# Side-chain swaps in a minibinder against a hemerythrin-like protein

The target was a hemerythrin-like domain-containing protein from Campylobacterota.

Target sequence: MIKEFMTEDHRACDNLYAPVEEAIGQGDFEKALELFTPFKEAMLKHFAMEEEVLFPKMEEFIGGGEGPTYVMRMEHAQIRSILDQMGEAITAKDKQKALGFGETFMIMTQQHNMKEEQILYTMAENLPLDKEKILHNMQEVKI

Starting minibinder: MTRADLRGFERLIELLEAFGEDPLSPSDLRIIARYLAQPHPTPEALIREAARAYREIERERAQ

Predicted starting complex, target first:
Amino acid sequence: MIKEFMTEDHRACDNLYAPVEEAIGQGDFEKALELFTPFKEAMLKHFAMEEEVLFPKMEEFIGGGEGPTYVMRMEHAQIRSILDQMGEAITAKDKQKALGFGETFMIMTQQHNMKEEQILYTMAENLPLDKEKILHNMQEVKI
Amino acid sequence: MTRADLRGFERLIELLEAFGEDPLSPSDLRIIARYLAQPHPTPEALIREAARAYREIERERAQ
Repeated sequence: MIKEFMTEDHRACDNLYAPVEEAIGQGDFEKALELFTPFKEAMLKHFAMEEEVLFPKMEEFIGGGEGPTYVMRMEHAQIRSILDQMGEAITAKDKQKALGFGETFMIMTQQHNMKEEQILYTMAENLPLDKEKILHNMQEVKI
Repeated sequence: MTRADLRGFERLIELLEAFGEDPLSPSDLRIIARYLAQPHPTPEALIREAARAYREIERERAQ
């Protein structure tokens, strides 16, 4: 339920990224920027669903200190920074930097998503959370 | 990656799936957080470190 919804959103974000990388590789920076904008928005919305809704509810049971959700929040900050730098490289039409940040993004995100899908979302499914309310609230998040 | 690494990863997942019936202690959560905080540049490294985290939890629970 939460795990399936959030895992599907990871795949949706992956699917939005693939054509951005292709456009960068072709040197079509106008197309790359056009595609990058909704991809970045989807990524930021995904993080906001977790940081504003899911993680706070989990933290009511597991704590808000330096636990599993804190680690995921820190990785979100790292990925946000890479997304910002990728956008700057695309705007500057710097193919080498854009591809380099893209490679870093892919590595970081694949590892991050696997940790969430295997560990974090499994924890969420087995905590006594109001899953229907959480799913509703996550879908209403605005960035 | 060894078969023991893969089995340990599977045990960690089983532990998390039993969470509602077998709650995670603050110590368990700290171990899981340390695992999550580490870089895992390959899927094999991620699985190996998850197995290591499970063994640490198991050892602490046995004390």

Every structure and every effect on binding described here came from computation, not experiment.

Trial 1. I32Y+T42L changed the binder's Ile32, which rested against target Pro68 from helix 2, and Thr42, a loop residue with no lasting target contact. Predicted binding with the pair worsened sharply. The variant could not be placed reliably on the target, so the starting design remained the parent sequence. Tyrosine may have been too bulky beside Pro68, but the effects of the two swaps could not be separated.

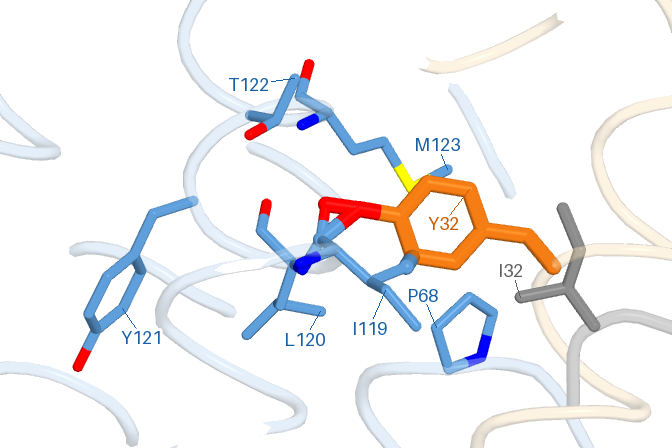
I32Y is shown with the old side chain in gray, the new one in orange and target residues, including Pro68, Ile119 and Met123, in blue. Dashes in these pictures mark polar contacts in a single prediction; the text counts only contacts that most of the models share.

Trial 2. L16F replaced a leucine in binder helix 1 that lay against target Ile119, Thr122 and Met123. The modelled interaction between the target and this variant suffered badly. No convincing arrangement of the complex emerged. Both side chains are hydrophobic, so the likely problem was shape, with a broad, rigid ring failing to fit where branched leucine had.

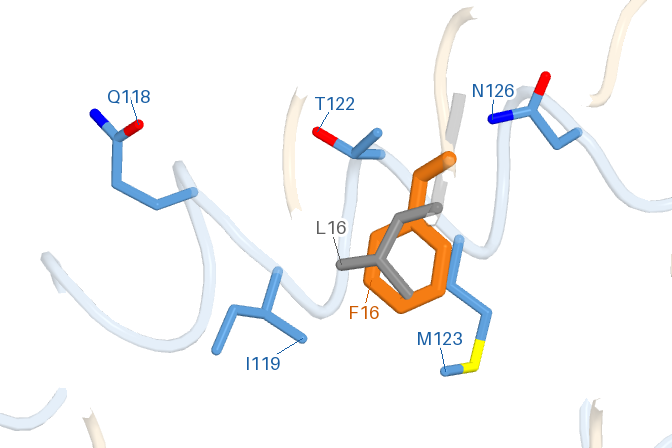
L16F is shown near target Ile119, Thr122 and Met123.

Trial 3. I32W put tryptophan in place of the binder isoleucine that touched target Pro68. Predicted affinity after the swap was greatly reduced, and the binder's position became uncertain. Made alone, this swap suggested that position 32 had little room for a large aromatic group, a reading that also fitted trial 1.

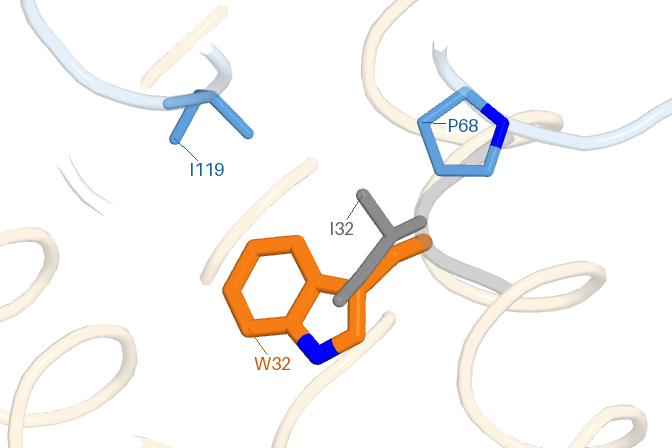
I32W is overlaid on the earlier design's pose, with target Pro68 and Ile119.

Trial 4. F9Y+A37S added a hydroxyl to each of two binder residues: Phe9 in helix 1, which leaned on target Gln118, and Ala37 in helix 2, which met target Val71. Computed binding with these swaps improved, and the variant became the parent sequence. Tyr9 formed a hydrogen bond to Gln118, Ser37 stayed against Val71, and binder Glu17 gained contact with target Asn126. Giving the glutamine amide a polar partner was a plausible source of the gain, although neither swap was tested alone.

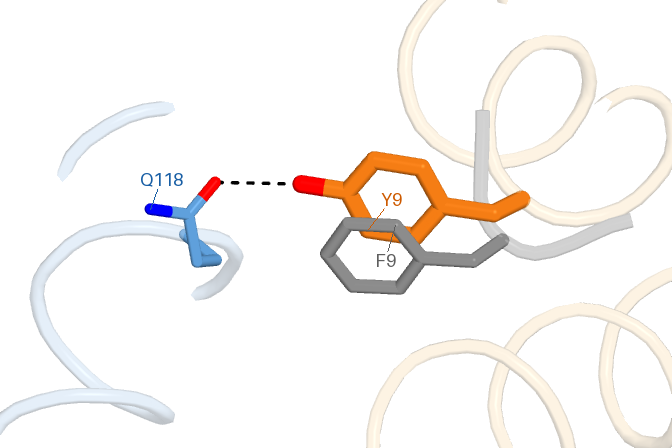
F9Y is shown beside target Gln118.

Trial 5. L12S+L46P replaced binder Leu12 in helix 1, which grazed target Ile119, and Leu46 in helix 3, which sat against target Met114. The predicted interaction suffered heavily. The binder shifted, with Pro46 meeting target Arg11 and Ser12 still only brushing Ile119. Target Asn126 lost its contact with binder Glu17 and its backbone hydrogen bond with binder Gly20. The binder's Phe19 traded target Ile62 for Asn126, and its Leu36 picked up target Met72. Proline, which lacks a backbone NH, may have disturbed helix 3, while serine may have loosened the binder's own packing.

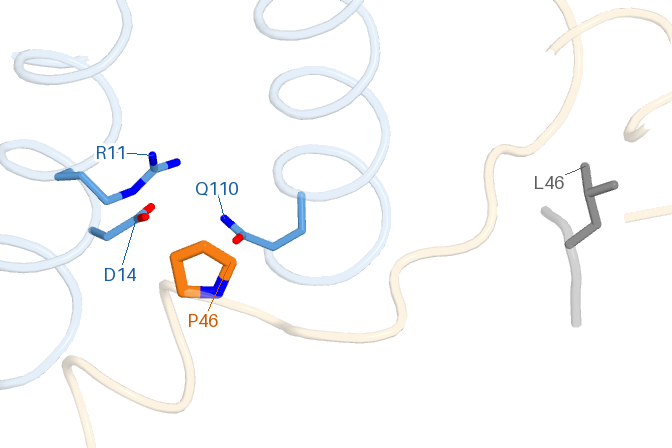
L46P is shown with target Arg11, Asp14 and Gln110, with the old binder laid onto the new pose.

Trial 6. E17L+I32Y altered binder Glu17, which reached target Asn126 from helix 1, and Ile32, the neighbor of target Pro68. Expected affinity after these swaps fell steeply, and the complex had no dependable geometry. An aromatic residue at position 32 had again accompanied a large loss, pointing to crowding there, though the removal of polar Glu17 could also have contributed.

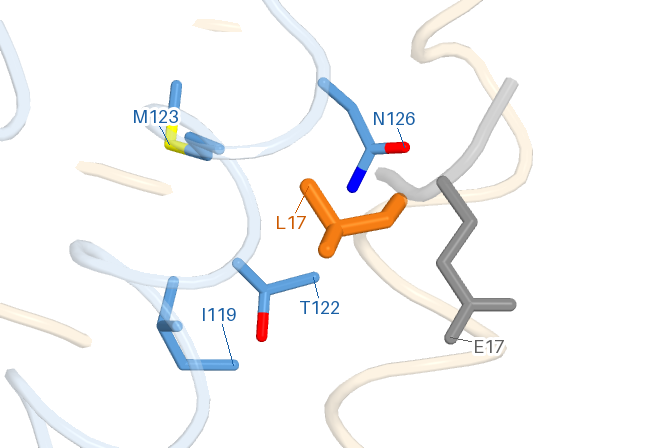
E17L is overlaid on the earlier design's pose, near target Thr122, Met123 and Asn126.

Trial 7. H40A trimmed a binder loop histidine that made a backbone hydrogen bond to target Gln111 and lay along target Lys115. Binding with H40A was predicted to worsen greatly. The variant found no well-defined position on the target. The histidine ring may have steadied the loop against the long lysine side chain in a way that a methyl group could not.

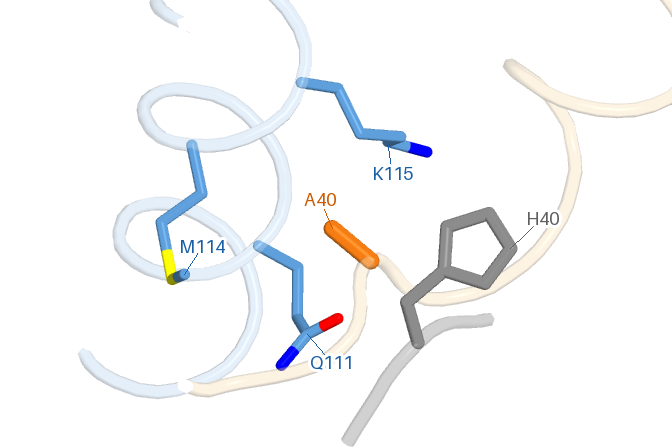
H40A is shown with target Gln111, Met114 and Lys115.

Trial 8. E17K reversed the charge of the binder glutamate that rested on target Asn126. The computed interaction with the target suffered severely. Lys17 only skimmed target Thr122 and Asn126, and binder Gln38 lost its backbone hydrogen bond to target Lys115. That loss, well away from the swap, hinted at a change in how the binder was seated, but the contacts did not reveal its cause.

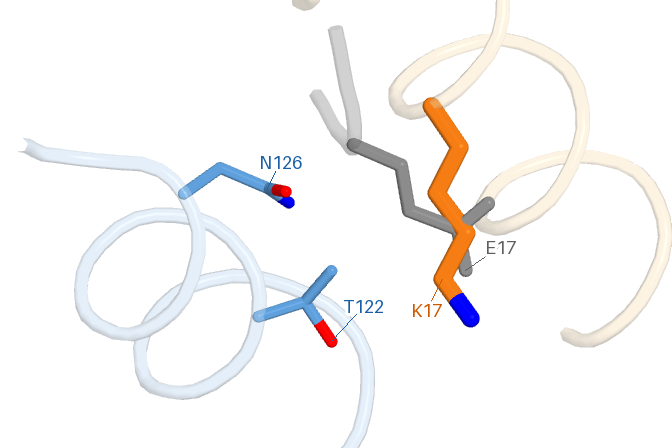
E17K is shown beside target Thr122 and Asn126.

Trial 9. L29F enlarged a leucine in binder helix 2 that bridged target Ile62 and Pro68. Modelled affinity after the swap was far lower. No trustworthy bound structure was obtained, so the reason could only be inferred: the surface formed by these two nonpolar residues probably matched leucine more closely than a flat ring.

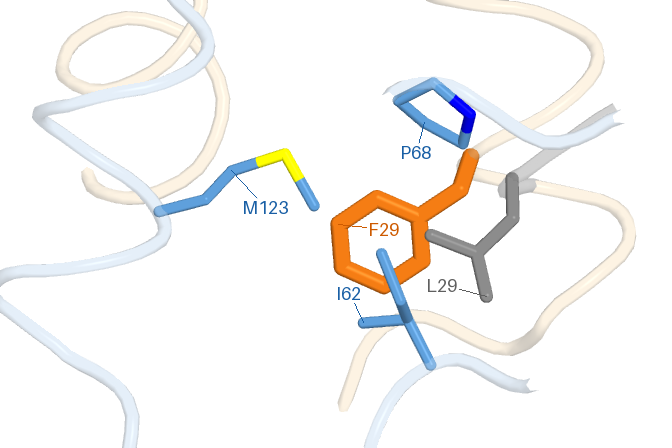
L29F is overlaid on the earlier design's pose, with target Ile62, Pro68 and Met123.

Trial 10. L29K put lysine at the same binder position, where leucine touched target Ile62 and Pro68. Predicted binding with L29K worsened drastically, and the binder's placement was again unresolved. A charged amine is costly to withdraw from water, and these hydrophobic target side chains presumably offered little in return.

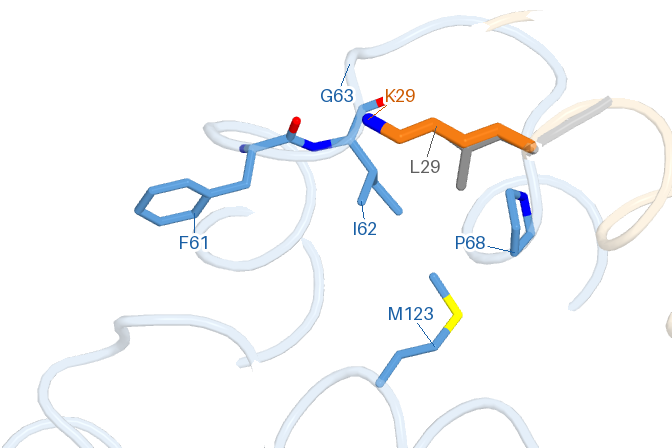
L29K is overlaid on the earlier design's pose, near target Phe61, Ile62, Pro68 and Met123.

Trial 11. Y35F removed the hydroxyl from a tyrosine in binder helix 2 that pressed against target Ile119. The predicted interaction benefited, and Y35F joined F9Y+A37S in the parent sequence. Phe35 kept the same partner, so no new contact explained the gain. A wholly nonpolar ring may have suited isoleucine better, since a partly buried hydroxyl carries a cost unless it finds a hydrogen bond.

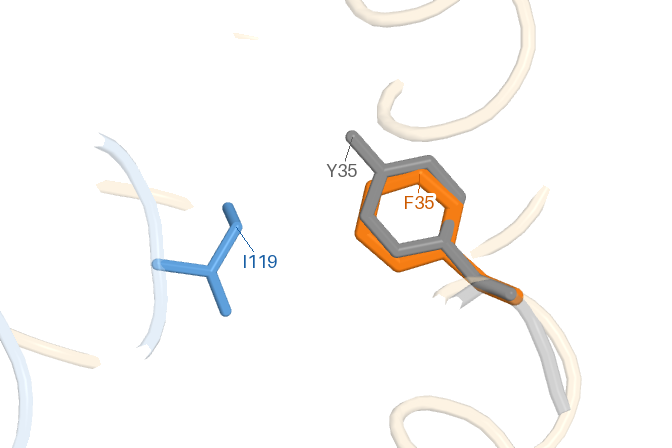
Y35F is shown beside target Ile119.

Trial 12. R30K exchanged one positive side chain for another in binder helix 2, where Arg30 had no consistent contact with the target. Computed affinity after the swap was essentially unchanged, and the parent sequence was kept. Lys30 did not engage the target either, which probably explained why this conservative change mattered so little.

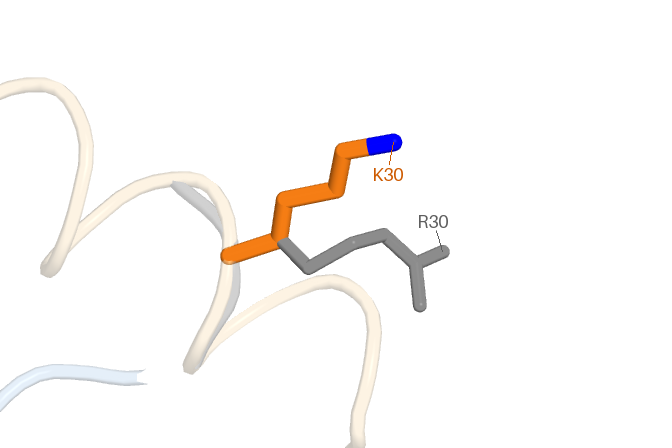
R30K is shown with no target residue close enough to be drawn.

Trial 13. E17D+L36R shortened binder Glu17, next to target Asn126, and replaced binder Leu36 in helix 2. That leucine nestled among target Pro68, Lys115 and Ile119 and made a backbone hydrogen bond to Lys115. Modelled binding with the pair worsened markedly, leaving no credible docked arrangement. Forcing a large, charged arginine into a mostly nonpolar site beside a lysine seemed the likelier cause, but a contribution from Asp17 could not be excluded.

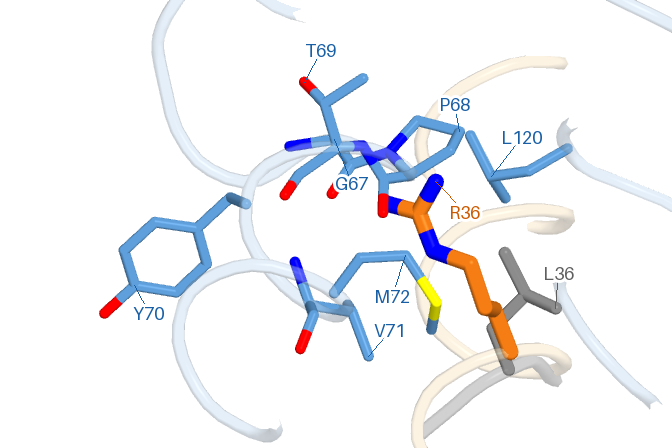
L36R is overlaid on the earlier design's pose, near target Pro68, Val71, Met72 and Leu120.

Trial 14. A33V enlarged an alanine in binder helix 2 that sat against target Gly67 and Pro68. The interaction between the target and this variant was predicted to suffer greatly. Val33 touched the same residues, but binder Leu29 lost contact with target Ile62. Glycine lets a helix approach closely, and valine's extra methyl groups may have propped this one away from the target.

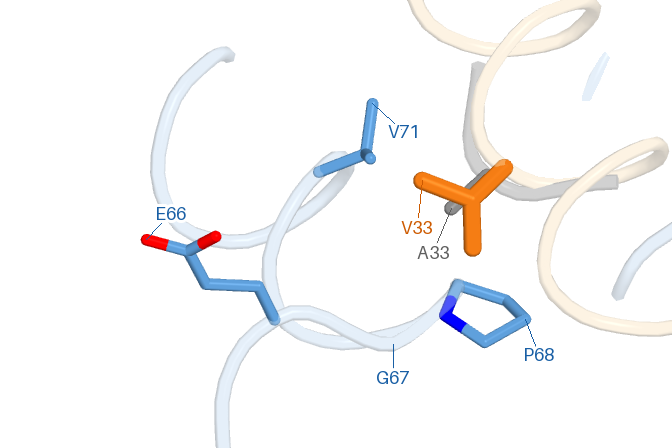
A33V is shown with target Glu66, Gly67, Pro68 and Val71.

Trial 15. L16G+P43I changed binder Leu16, then touching target Ile119 and Thr122, and Pro43, which met target Met114 from helix 3. Predicted affinity after these swaps dropped a long way, and the bound orientation could not be established. Glycine removed a hydrophobic side chain and may have weakened helix 1, while losing proline may have reshaped the start of helix 3. Either could have been responsible.

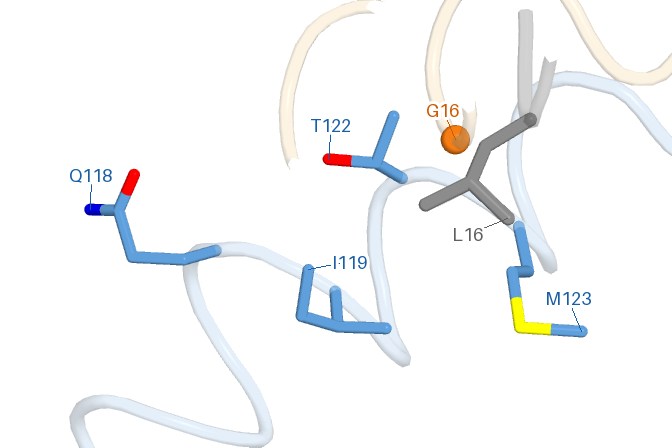
L16G is shown with target Gln118, Ile119, Thr122 and Met123.

Trial 16. H40S placed a small polar residue in the binder loop, where histidine contacted target Lys115 and made its backbone hydrogen bond to target Gln111. Computed binding with H40S worsened sharply. As with alanine, the complex was left poorly defined. Polarity alone was evidently no substitute, which suggested that the size or shape of the histidine ring mattered.

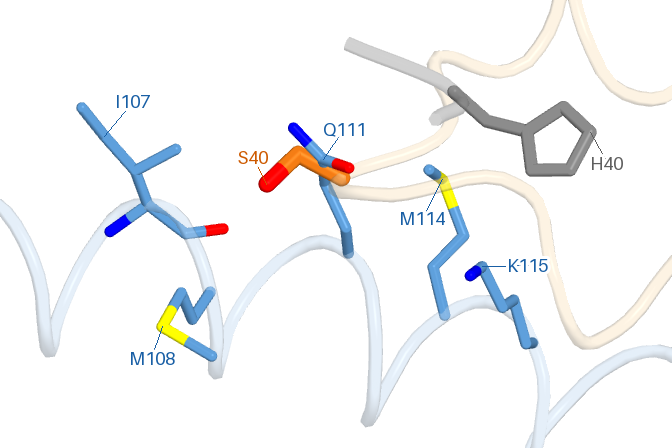
H40S is overlaid on the earlier design's pose, near target Gln111, Met114 and Lys115.

Trial 17. L29M substituted an unbranched hydrophobic side chain for the binder leucine lying on target Ile62 and Pro68. The modelled interaction suffered, though less severely than in the other trials at this position. Met29 kept both partners and also reached target Met123, so lost contacts did not account for the decline. Methionine's flexibility may have made it more costly to hold in place than compact leucine.

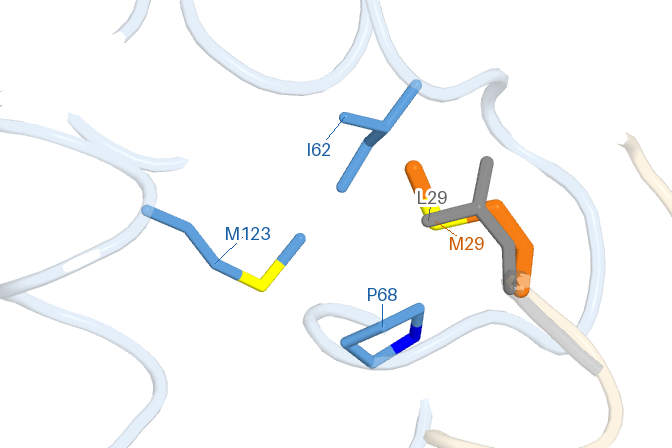
L29M is shown with target Ile62, Pro68 and Met123.

Trial 18. L46F introduced a ring into binder helix 3, where Leu46 by then touched target Met114 and Gln118. Predicted affinity after the swap improved, and L46F was carried into the parent sequence. Phe46 retained both contacts and extended to target Lys115 and Ile119. This site apparently had room for a broader side chain, which could cover the methionine, the isoleucine and the nonpolar stretches of their polar neighbors.

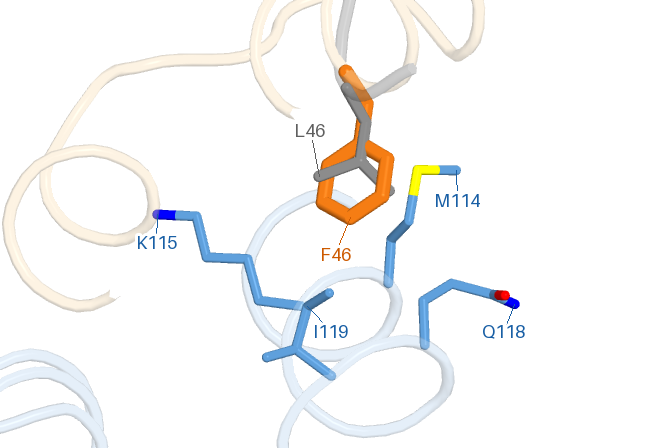
L46F is shown with target Met114, Lys115, Gln118 and Ile119.

Trial 19. E17K+G20N changed two residues in binder helix 1: Glu17, which rested on target Asn126, and Gly20, which lightly brushed it. Predicted binding with the pair held about level, and the parent sequence stayed as it was. Lys17 lay against target Thr122 and Asn126, while Asn20 made glancing contact with target Asn126 and Pro128. E17K alone had been very costly in trial 8, so its effect seemed to depend on context. Asn20, or the Phe35 and Phe46 acquired since, may have compensated.

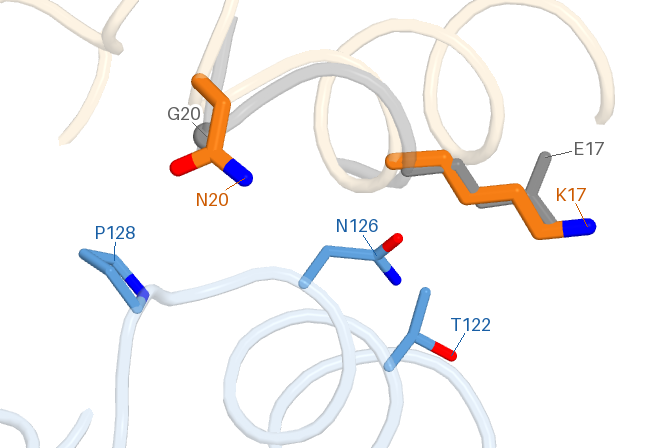
E17K+G20N is shown with target Thr122, Asn126 and Pro128.

The best design overall carried F9Y+Y35F+A37S+L46F. It was predicted to bind far better than the starting design, and its interface was modelled with confidence.

Final minibinder: MTRADLRGYERLIELLEAFGEDPLSPSDLRIIARFLSQPHPTPEAFIREAARAYREIERERAQ

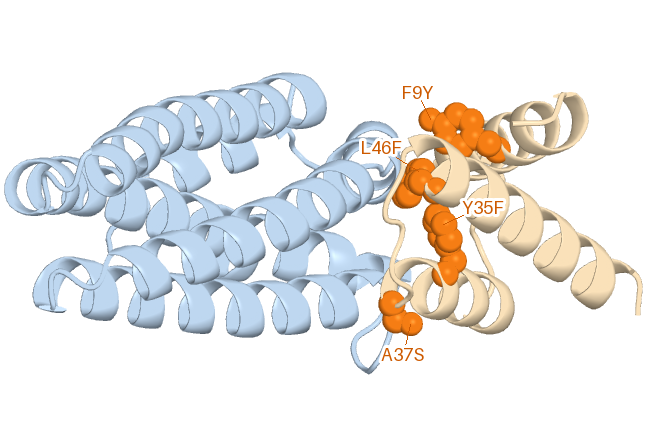
The whole final complex is shown with the target in pale blue, the binder in pale orange and the side chains that differ from the start as orange spheres.

The predictions favored a closely fitted hydrophobic face covering two parts of the target: Ile62, Gly67 and Pro68, and the stretch from Met114 to Leu127. On the binder, they preferred leucine at position 29 and small alanine at 33 against the first part, leucine at 16 against the second, and Leu36 spanning both. Phenylalanine was favored at 35, against target Ile119, and at 46, across target Met114, Lys115, Gln118 and Ile119. Binder Phe19 also lay in this face but was never varied.

Among the binder's polar residues, the predictions favored keeping His40 in the loop, where it and Gln38 made backbone hydrogen bonds to target Gln111 and Lys115, respectively. They also favored Tyr9, hydrogen-bonded to target Gln118, in combination with Ser37. Glutamate remained the safer choice at binder position 17, near target Asn126.

The binder changes they disfavored were aromatic rings at 16, 29 and 32, valine at 33, lysine or methionine at 29, and small residues at 40. Glycine at 16, arginine at 36 and proline at 46 also looked risky, though each was seen only alongside another swap. Extra bulk was favored at position 46, where there seemed to be space to fill, while the surface around target Pro68 called for compact, nonpolar side chains.